Interviewer: The target is a four helix bundle protein from the Bacteroidota/Chlorobiota group: MAKYERFEDLPVWQHAIRIGVRIYGLVDSEKLAKDYRAKDQLVGSAISISNNIAEGFEYNRNRQFIRYLEIAKGSAGELRSQHFLLLSAGKIDEEIYQENYLDLVDFSSELKGFVKYLSEFEDRKKKGD

The starting binder is an antibody Fv: VH: QVQLQESGPGLVKPSETLSLTCTVSGFSVKYREWHWVRQAPGKGLEWLGVIALNGQKQYNTPFTSRLTISVDTSKNQFSLKLSSVTAADTAVYYCARTRSSSFDHWGQGTLVTVSS VL: EIVLTQSPDFQSVTPKEKVTITCRASQSLFVSLHWYQQKPDQSPKLLIKHSSELLSGIPSRFSGSGSGTDFTLTINSLEAEDAATYYCQQYNNFRATFGQGTKLEIK

Modelled complex:
């Protein structure tokens, strides 16, 4: 119970941080190190994922939290789109693209499941007889 | 296709250091979290520890004083050292990768026996 | 820190039987609980991630459910090849834990 009073203990936030760390590593690659526009977009999208989860949690209301989780999911989608563009432009290798794509799809699915969990709790409360 | 393969001595003397290497192919070791898991004969899976991209390491509590996990990006490998071994450390040792919060790839495992 | 307790530890089963294995967590995992199958002398194989997401290539007779602290793996019509040990697993704050395992044997 007490261990879930902080967003740091949420699996979805921890996954978002791991994605962010991978993106920071990726943008230091030889092909991207001096592509400041691509780096800014990639890092911005990655930061947005974890920050929106944290911010939504701190409002301490499930409806607000769900809104911010959906924004975080949108940022994950943006990051996924950026990866395909970078692959197509020859800026990242196929191996990196495939693994990060799968991770982002998995993350989006994880967020969808978490939002459903929170939504079902809110629906029972709204329908309270 | 991502593959993991454990290598190292299958026999280690008591009080010495168990040393294993996991060679990763088809994927760069720089981009995920890499784990060691072991299984004593007839027993369950026991997580030993992890090394992450940012250099973060976490070891299962009973092993914090004896365990070292490291990565060699030039060889695309990560390694396990377990010091001061006893017969209780006899197990099959697996290397594994997490992608999200699950282990999506495992090595085939290597038996290490601690015996005189 | 997060403890996973499986039930039962062992079950003797017959083909075509419906089998249910449970995993209880010492604190809420929301949906972040994963299931593995391990056959003798083999590495663990991921079956289900995030409580209910069946991996590609896993037979549809396997399913998972649950959230929070209580999770279930179900085999809806057991086949002989399903005799194995099953583990639940979580990963939180860079620390993974496994349940103690549930061994299924054919009668």
């Amino acid at each position: 119970m007490a261990k879930y009073e902080r967003f740091e203990d949420l699996p979805v936030w921890q996954h978002a941080i791991r994605i962010g760390v991978r993106i920071y590593g990726l943008v230091d690659s030889e092909k991207l190190a001096k592509d400041y526009r691509a780096k800014d977009q990639l890092v911005g999208s990655a930061i947005s994922i974890s920050n929106n989860i944290a911010e939504g949690f701190e409002y301490n209301r499930n409806r607000q939290f769900i809104r911010y989780l959906e924004i975080a999911k949108g940022s994950a989608g943006e990051l996924r789109s950026q990866h395909f563009l970078l692959l197509s432009a020859g800026k990242i290798d196929e191996e990196i693209y495939q693994e990060n794509y799968l991770d982002l799809v998995d993350f989006s699915s994880e967020l969808k499941g978490f939002v459903k969990y929170l939504s079902e709790f809110e629906d029972r409360k709204k329908k309270g007889d | 296709q991502v593959q993991l393969q454990e290598s190292g001595p299958g026999l280690v003397k008591p009080s010495e250091t168990l040393s294993l290497t996991c060679t990763v192919s088809g994927f760069s070791v720089k981009y995920r979290e890499w784990h060691w898991v072991r299984q004593a004969p007839g027993k369950g899976l026991e997580w030993l520890g992890v090394i992450a991209l940012n250099g973060q390491k976490q070891y299962n509590t009973p092993f914090t004083s004896r365990l070292t996990i490291s990565v060699d990006t030039s060889k695309n490998q990560f390694s396990l050292k377990l010091s001061s071994v006893t017969a209780a450390d006899t197990a099959v040792y697996y290397c594994a990768r997490t992608r999200s919060s699950s282990f999506d790839h495992w090595g085939q495992g290597t038996l290490v026996t601690v015996s005189s | 820190e997060i403890v996973l307790t499986q039930s039962p530890d062992f079950q003797s089963v017959t083909p075509k039987e419906k089998v249910t294995i449970t995993c209880r967590a010492s604190q809420s995992l929301f949906v972040s609980l994963h299931w593995y199958q391990q056959k003798p002398d083999q590495s663990p194989k991921l079956l289900i991630k995030h409580s209910s997401e069946l991996l590609s290539g896993i037979p549809s007779r396997f399913s998972g459910s649950g959230s929070g602290t209580d999770f279930t793996l179900t085999i809806n019509s057991l086949e002989a090849e399903d005799a194995a040990t099953y583990y639940c697993q979580q990963y939180n704050n860079f620390r993974a834990t496994f349940g103690q395992g549930t061994k299924l044997e054919i009668k």

Where do they meet?

Designer: The heavy chain faces a charged patch including target Arg18, Arg22, Glu99 and Asp103. The light chain covers target Gln14, Asp106, Glu110 and an aromatic patch of Tyr4, Phe114 and Tyr117. Numbering is sequential along each chain. All structures and binding effects here are computed, not measured.

Interviewer: The first trial swaps light-chain His50 to Asn and Asn93 to Tyr. The histidine rests on target Glu110, and the original asparagine hydrogen-bonds to target Asp9 and Gln14. How would binding shift?

Designer: It would likely weaken greatly, so the starting design stays. No reliable pose emerges. Losing those hydrogen bonds may matter, but either swap could be responsible.

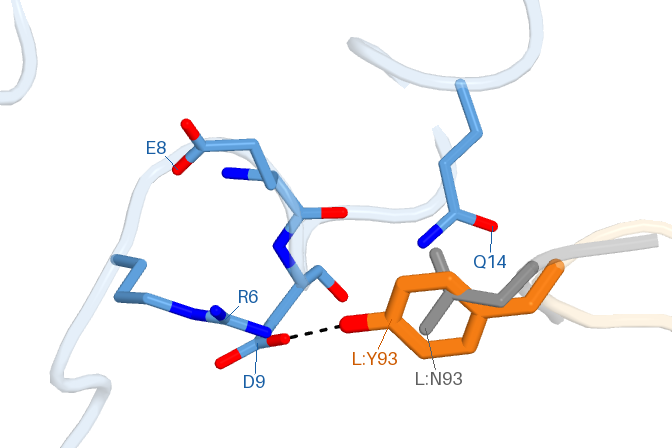
Light-chain Asn93 to Tyr near target Asp9 and Gln14, with the old side chain gray, the new orange and target residues blue. Each close-up shows one of several predicted models, with close polar atoms joined by dashes; some don't hold up in repeat predictions, and the text doesn't count them.

Interviewer: Next come heavy-chain Ser28 to Glu, at a position without steady contact, and light-chain His50 to Gly, beside target Glu110. Would this variant bind less well?

Designer: No, it is predicted to bind about as well, and neither swap is kept. Neither new residue makes steady contact, suggesting the histidine's packing is dispensable here.

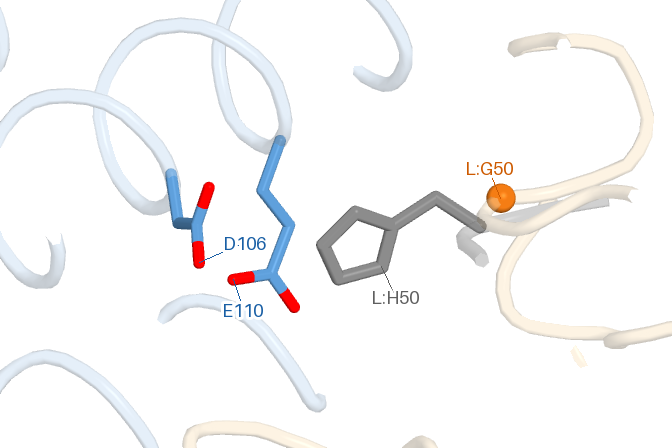
Light-chain His50 to Gly near target Asp106 and Glu110.

Interviewer: Heavy-chain Tyr31 grazes target Arg22, and light-chain Val31 grazes target Gly113 and Phe114. I'm curious whether Tyr31 to Leu with Val31 to Ile holds the target more firmly.

Designer: Yes, more firmly in the prediction, and both carry forward. The leucine's backbone hydrogen-bonds to target Arg22, while the isoleucine settles against target Gly113. Its extra carbon may fill space that glycine leaves on the helix, though neither swap is tested alone.

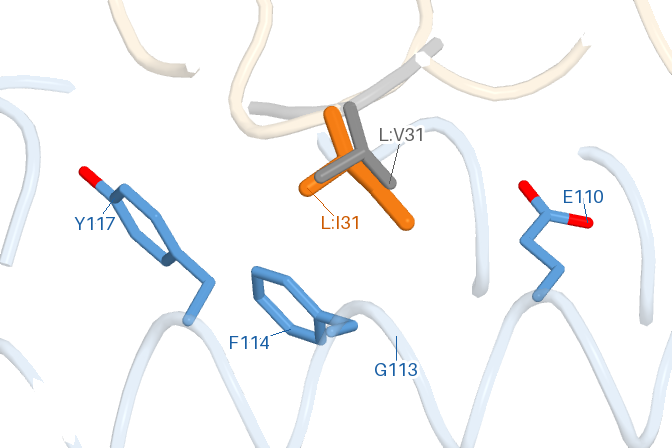
Light-chain Val31 to Ile near target Gly113 and Phe114.

Interviewer: Light-chain Gln27 now just brushes target Tyr4, while light-chain Ile31 sits on target Gly113. How's binding affected by Gln27 to Ile with Ile31 to Thr?

Designer: Negatively, as modelled, so both are dropped. The new isoleucine meets target Tyr4, but the threonine has no lasting contact. It may be too small and polar for that spot.

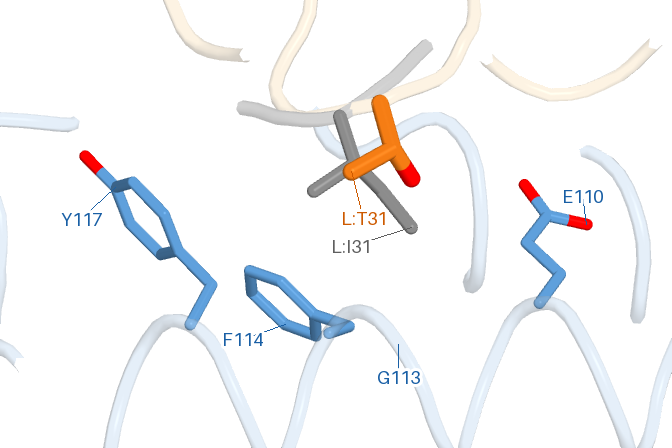
Light-chain Ile31 to Thr near target Gly113 and Phe114.

Interviewer: Heavy-chain Arg32 salt-bridges to target Glu99 but lies near the likewise positive target Arg22. Light-chain Phe30 covers the aromatic patch plus target Leu10 and Pro11. How would binding shift with Arg32 to Leu and Phe30 to Gly?

Designer: It would likely weaken, and neither stays. Both replacements only skim the target. Glycine probably leaves the aromatic patch uncovered, although the lost salt bridge may also count.

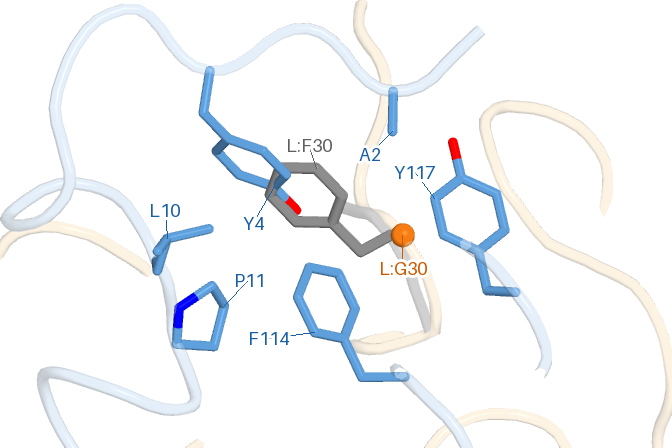
Light-chain Phe30 to Gly near target Tyr4, Phe114 and Tyr117.

Interviewer: Now take light-chain Phe30 to Leu, on that same patch, with light-chain Glu53 to Asn. The glutamate hydrogen-bonds to target Ser109, close to target Asp106. Would this bind less well than the best design so far?

Designer: No, it is expected to bind better, and both are kept. Leucine still covers the aromatic patch, while asparagine only brushes target Ser109 and Glu110. Light-chain His50 gains a hydrogen bond to target Asp106. Removing a negative charge beside that acid may ease repulsion, but the swaps' contributions cannot be separated.

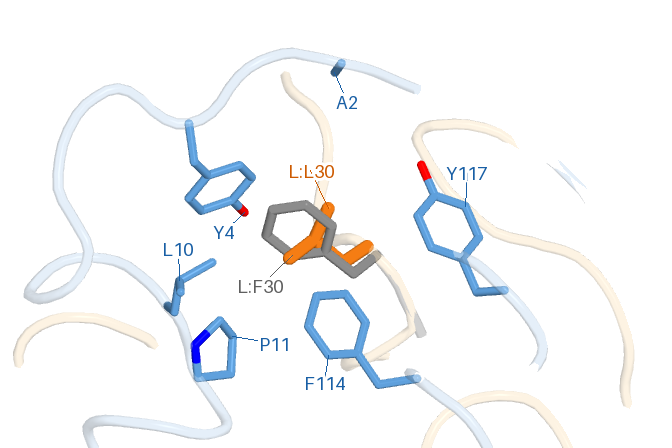
Light-chain Phe30 to Leu near target Tyr4, Phe114 and Tyr117.

Interviewer: Heavy-chain Arg32 now pairs with target Glu99 and Asp103 while pressing against target Arg22. Light-chain Gln27 has no steady partner. Do Arg32 to Met and Gln27 to Glu leave the target bound more firmly?

Designer: Yes, more firmly by prediction, so both carry forward. Methionine keeps the packing on target Arg22, and glutamate forms a salt bridge with target Lys3. Relief from repulsion and the new charge pair may together outweigh the arginine's lost bridges.

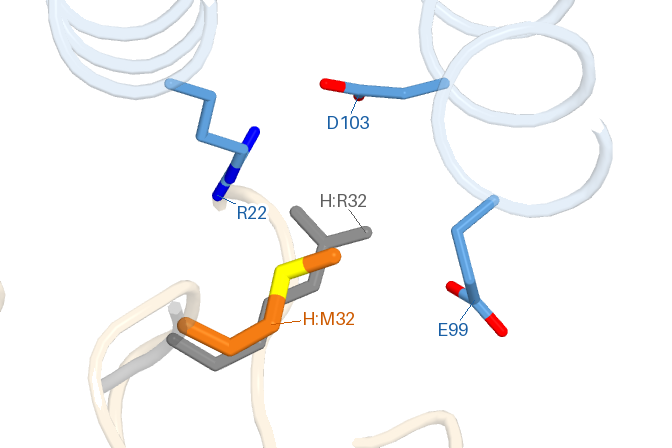
Heavy-chain Arg32 to Met near target Arg22, Glu99 and Asp103.

Interviewer: Heavy-chain Met32 lies on target Arg22, and light-chain His50 touches target Asp106 and Glu110. How's binding affected by Met32 to Trp with His50 to Arg?

Designer: Negatively, in the model, so neither is adopted. Yet tryptophan adds packing on target Glu99 and Asp103, and arginine salt-bridges to target Asp106 and hydrogen-bonds to target Ser109. Light-chain contacts with target Lys3 and Phe114 are lost elsewhere, but the contacts offer no clear explanation.

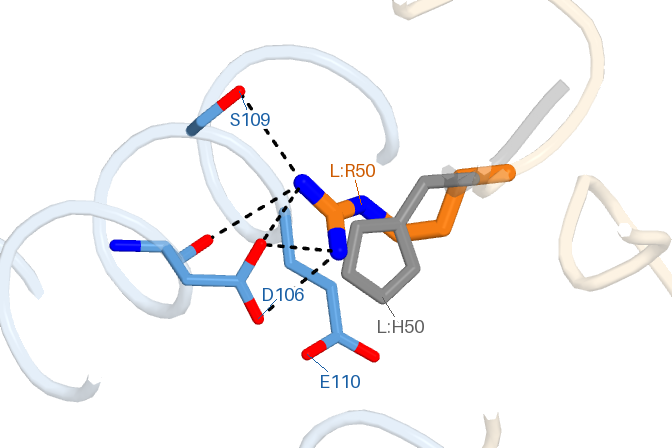
Light-chain His50 to Arg near target Asp106, Ser109 and Glu110.

Interviewer: How would binding shift with heavy-chain Met32 to Arg and light-chain Leu30 to Phe? The methionine touches target Arg22, and the leucine touches target Met1 and the aromatic patch.

Designer: It would likely weaken sharply, so both reversions are discarded. Arginine regains its bridges to target Glu99 and Asp103, and phenylalanine again reaches target Leu10 and Pro11. However, positive charge returns beside target Arg22, and salt bridges to target Arg18 and Lys3 disappear, which may cost more.

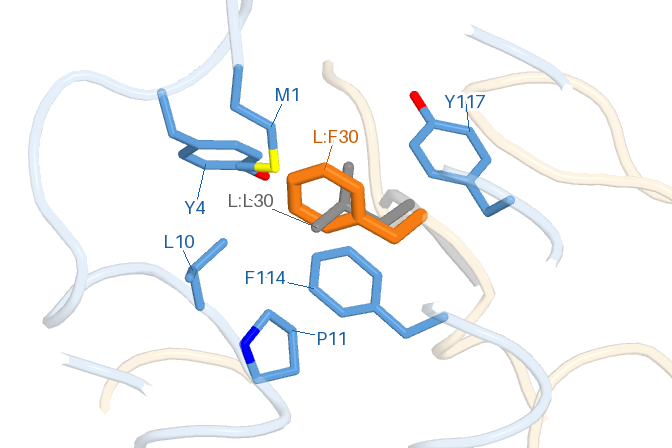
Light-chain Leu30 to Phe near target Tyr4, Leu10, Pro11, Phe114 and Tyr117.

Interviewer: Heavy-chain Leu53 rests against target Arg18 and Val21, and light-chain His50 still meets target Asp106 and Glu110. Would Leu53 to His with His50 to Arg bind less well?

Designer: Yes, less well as computed, and both are dropped. The new histidine keeps target Val21 but loses target Arg18, while the arginine again bridges to target Asp106. Heavy-chain contacts with target Arg22 also go, so a poorer fit around the target's arginines may be the cause.

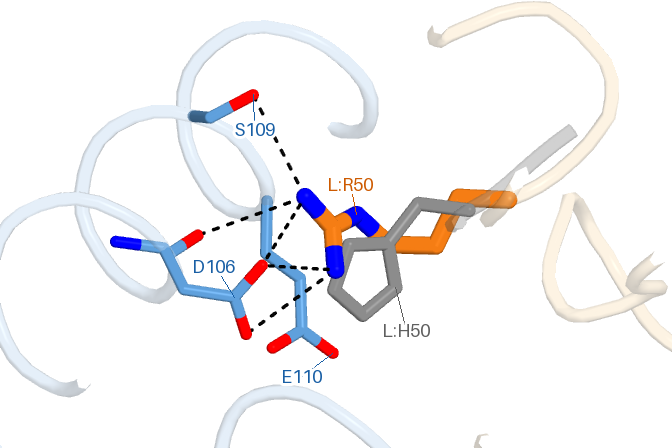
Light-chain His50 to Arg beside target Asp106, Ser109 and Glu110.

Interviewer: Heavy-chain Arg97 salt-bridges to target Glu99, and the light-chain Ser28 backbone hydrogen-bonds to target Lys3 and Tyr4. I'm curious whether Arg97 to Ser with Ser28 to Asn binds more firmly.

Designer: No, about as firmly in the prediction, so the best design so far stands. Asparagine preserves the backbone bonds and leans on target Tyr4. The salt bridge goes, but other heavy-chain residues engage target Glu99, perhaps compensating.

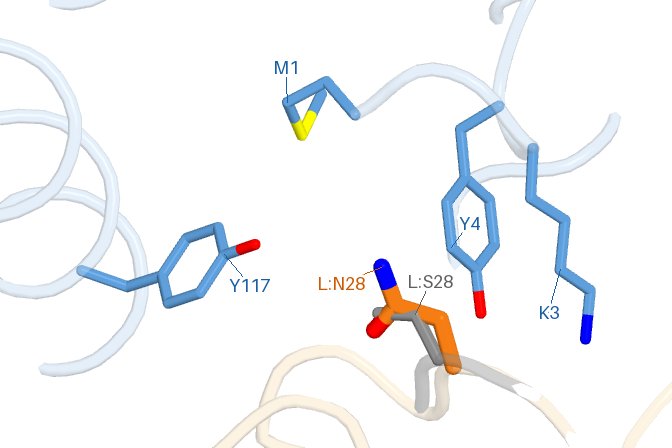
Light-chain Ser28 to Asn near target Lys3 and Tyr4.

Interviewer: How's binding affected by light-chain Ser28 to Phe and Ile31 to Phe? The serine makes those backbone bonds, and the isoleucine now contacts target Glu110, Gly113, Phe114 and Tyr117.

Designer: Negatively, by prediction, and neither is kept. Light-chain Phe28 adds packing, but light-chain Phe31 loses target Glu110 and Phe114, and the salt bridge to target Lys3 breaks. The rings may be too bulky for this loop to seat well.

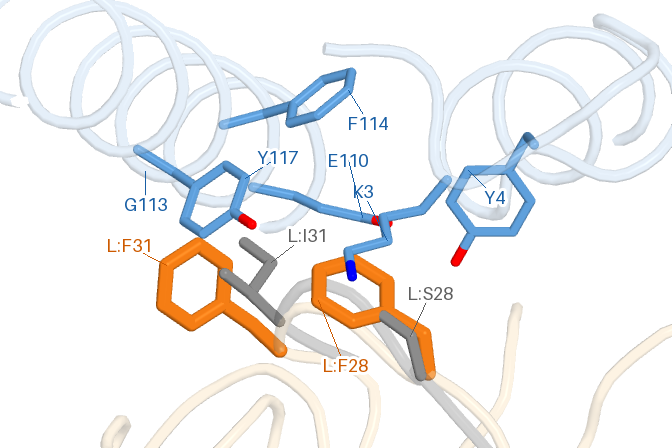
Light-chain Ser28 to Phe and Ile31 to Phe near target Lys3, Tyr4, Gly113 and Tyr117.

Interviewer: Light-chain Leu29 hardly reaches target Tyr4, and light-chain Asn93 hydrogen-bonds to target Gln14. How would binding shift with Leu29 to Arg and Asn93 to Pro?

Designer: It would likely weaken greatly, so both are rejected. Without a dependable pose, the reason is uncertain. Proline cannot donate a hydrogen bond, and arginine may disturb a loop that leucine supports.

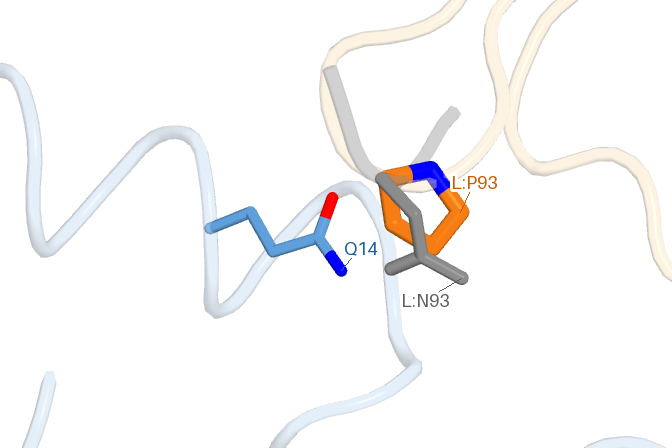
Light-chain Asn93 to Pro, overlaid on the earlier design's pose, near target Gln14.

Interviewer: Light-chain Glu27 pairs with target Lys3, and light-chain Phe94 grazes target Arg18. Would Glu27 to Gln with Phe94 to Asn bind less well?

Designer: No, about as well in the model, and neither is adopted. Glutamine loses the salt bridge, and asparagine still only grazes target Arg18. Added light-chain hydrogen bonds to target Gln14 may offset the loss, or the bridge may matter little.

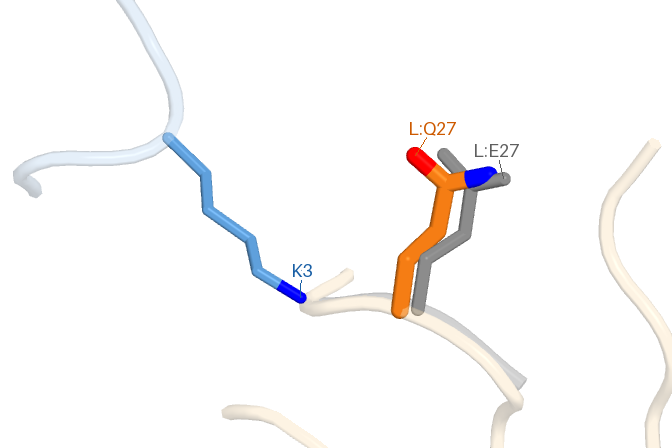
Light-chain Glu27 to Gln near target Lys3.

Interviewer: Which design comes out best overall?

Designer: The one with heavy-chain Tyr31 to Leu and Arg32 to Met, plus light-chain Gln27 to Glu, Phe30 to Leu, Val31 to Ile and Glu53 to Asn. It is predicted to bind far better than the start, with a confidently modelled interface.

Its sequence is: VH: QVQLQESGPGLVKPSETLSLTCTVSGFSVKLMEWHWVRQAPGKGLEWLGVIALNGQKQYNTPFTSRLTISVDTSKNQFSLKLSSVTAADTAVYYCARTRSSSFDHWGQGTLVTVSS VL: EIVLTQSPDFQSVTPKEKVTITCRASESLLISLHWYQQKPDQSPKLLIKHSSNLLSGIPSRFSGSGSGTDFTLTINSLEAEDAATYYCQQYNNFRATFGQGTKLEIK

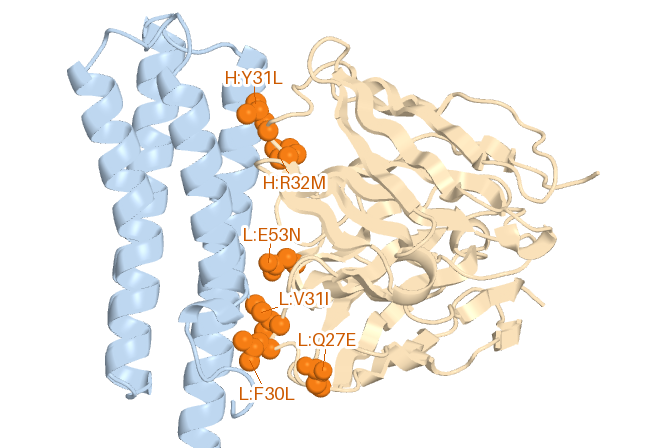
The final complex, with the target pale blue, the binder pale orange and side chains that differ from the start as orange spheres.

Interviewer: What does this target want from a binder?

Designer: The predictions favor medium-sized hydrophobic side chains, light-chain Leu30 and Ile31, over the aromatic patch and target Gly113. They also favor neutral residues where like charges would meet: heavy-chain Met32 beside target Arg22, and light-chain Asn53 near the target's acids. Heavy-chain Leu31, Glu33 and Leu53 hold the target's arginines through a backbone bond, a salt bridge and packing, respectively. Light-chain Asn93 looks worth preserving for target Gln14, since both trials replacing it lose a reliable pose. The salt bridges from heavy-chain Arg97 and light-chain Glu27 seem more negotiable.

Because swaps come in pairs, these preferences are inferences. The predictions disfavor stripping the light-chain loop over the aromatic patch or crowding it with rings, and neither variant with light-chain Arg50 fares well despite that residue's added contacts.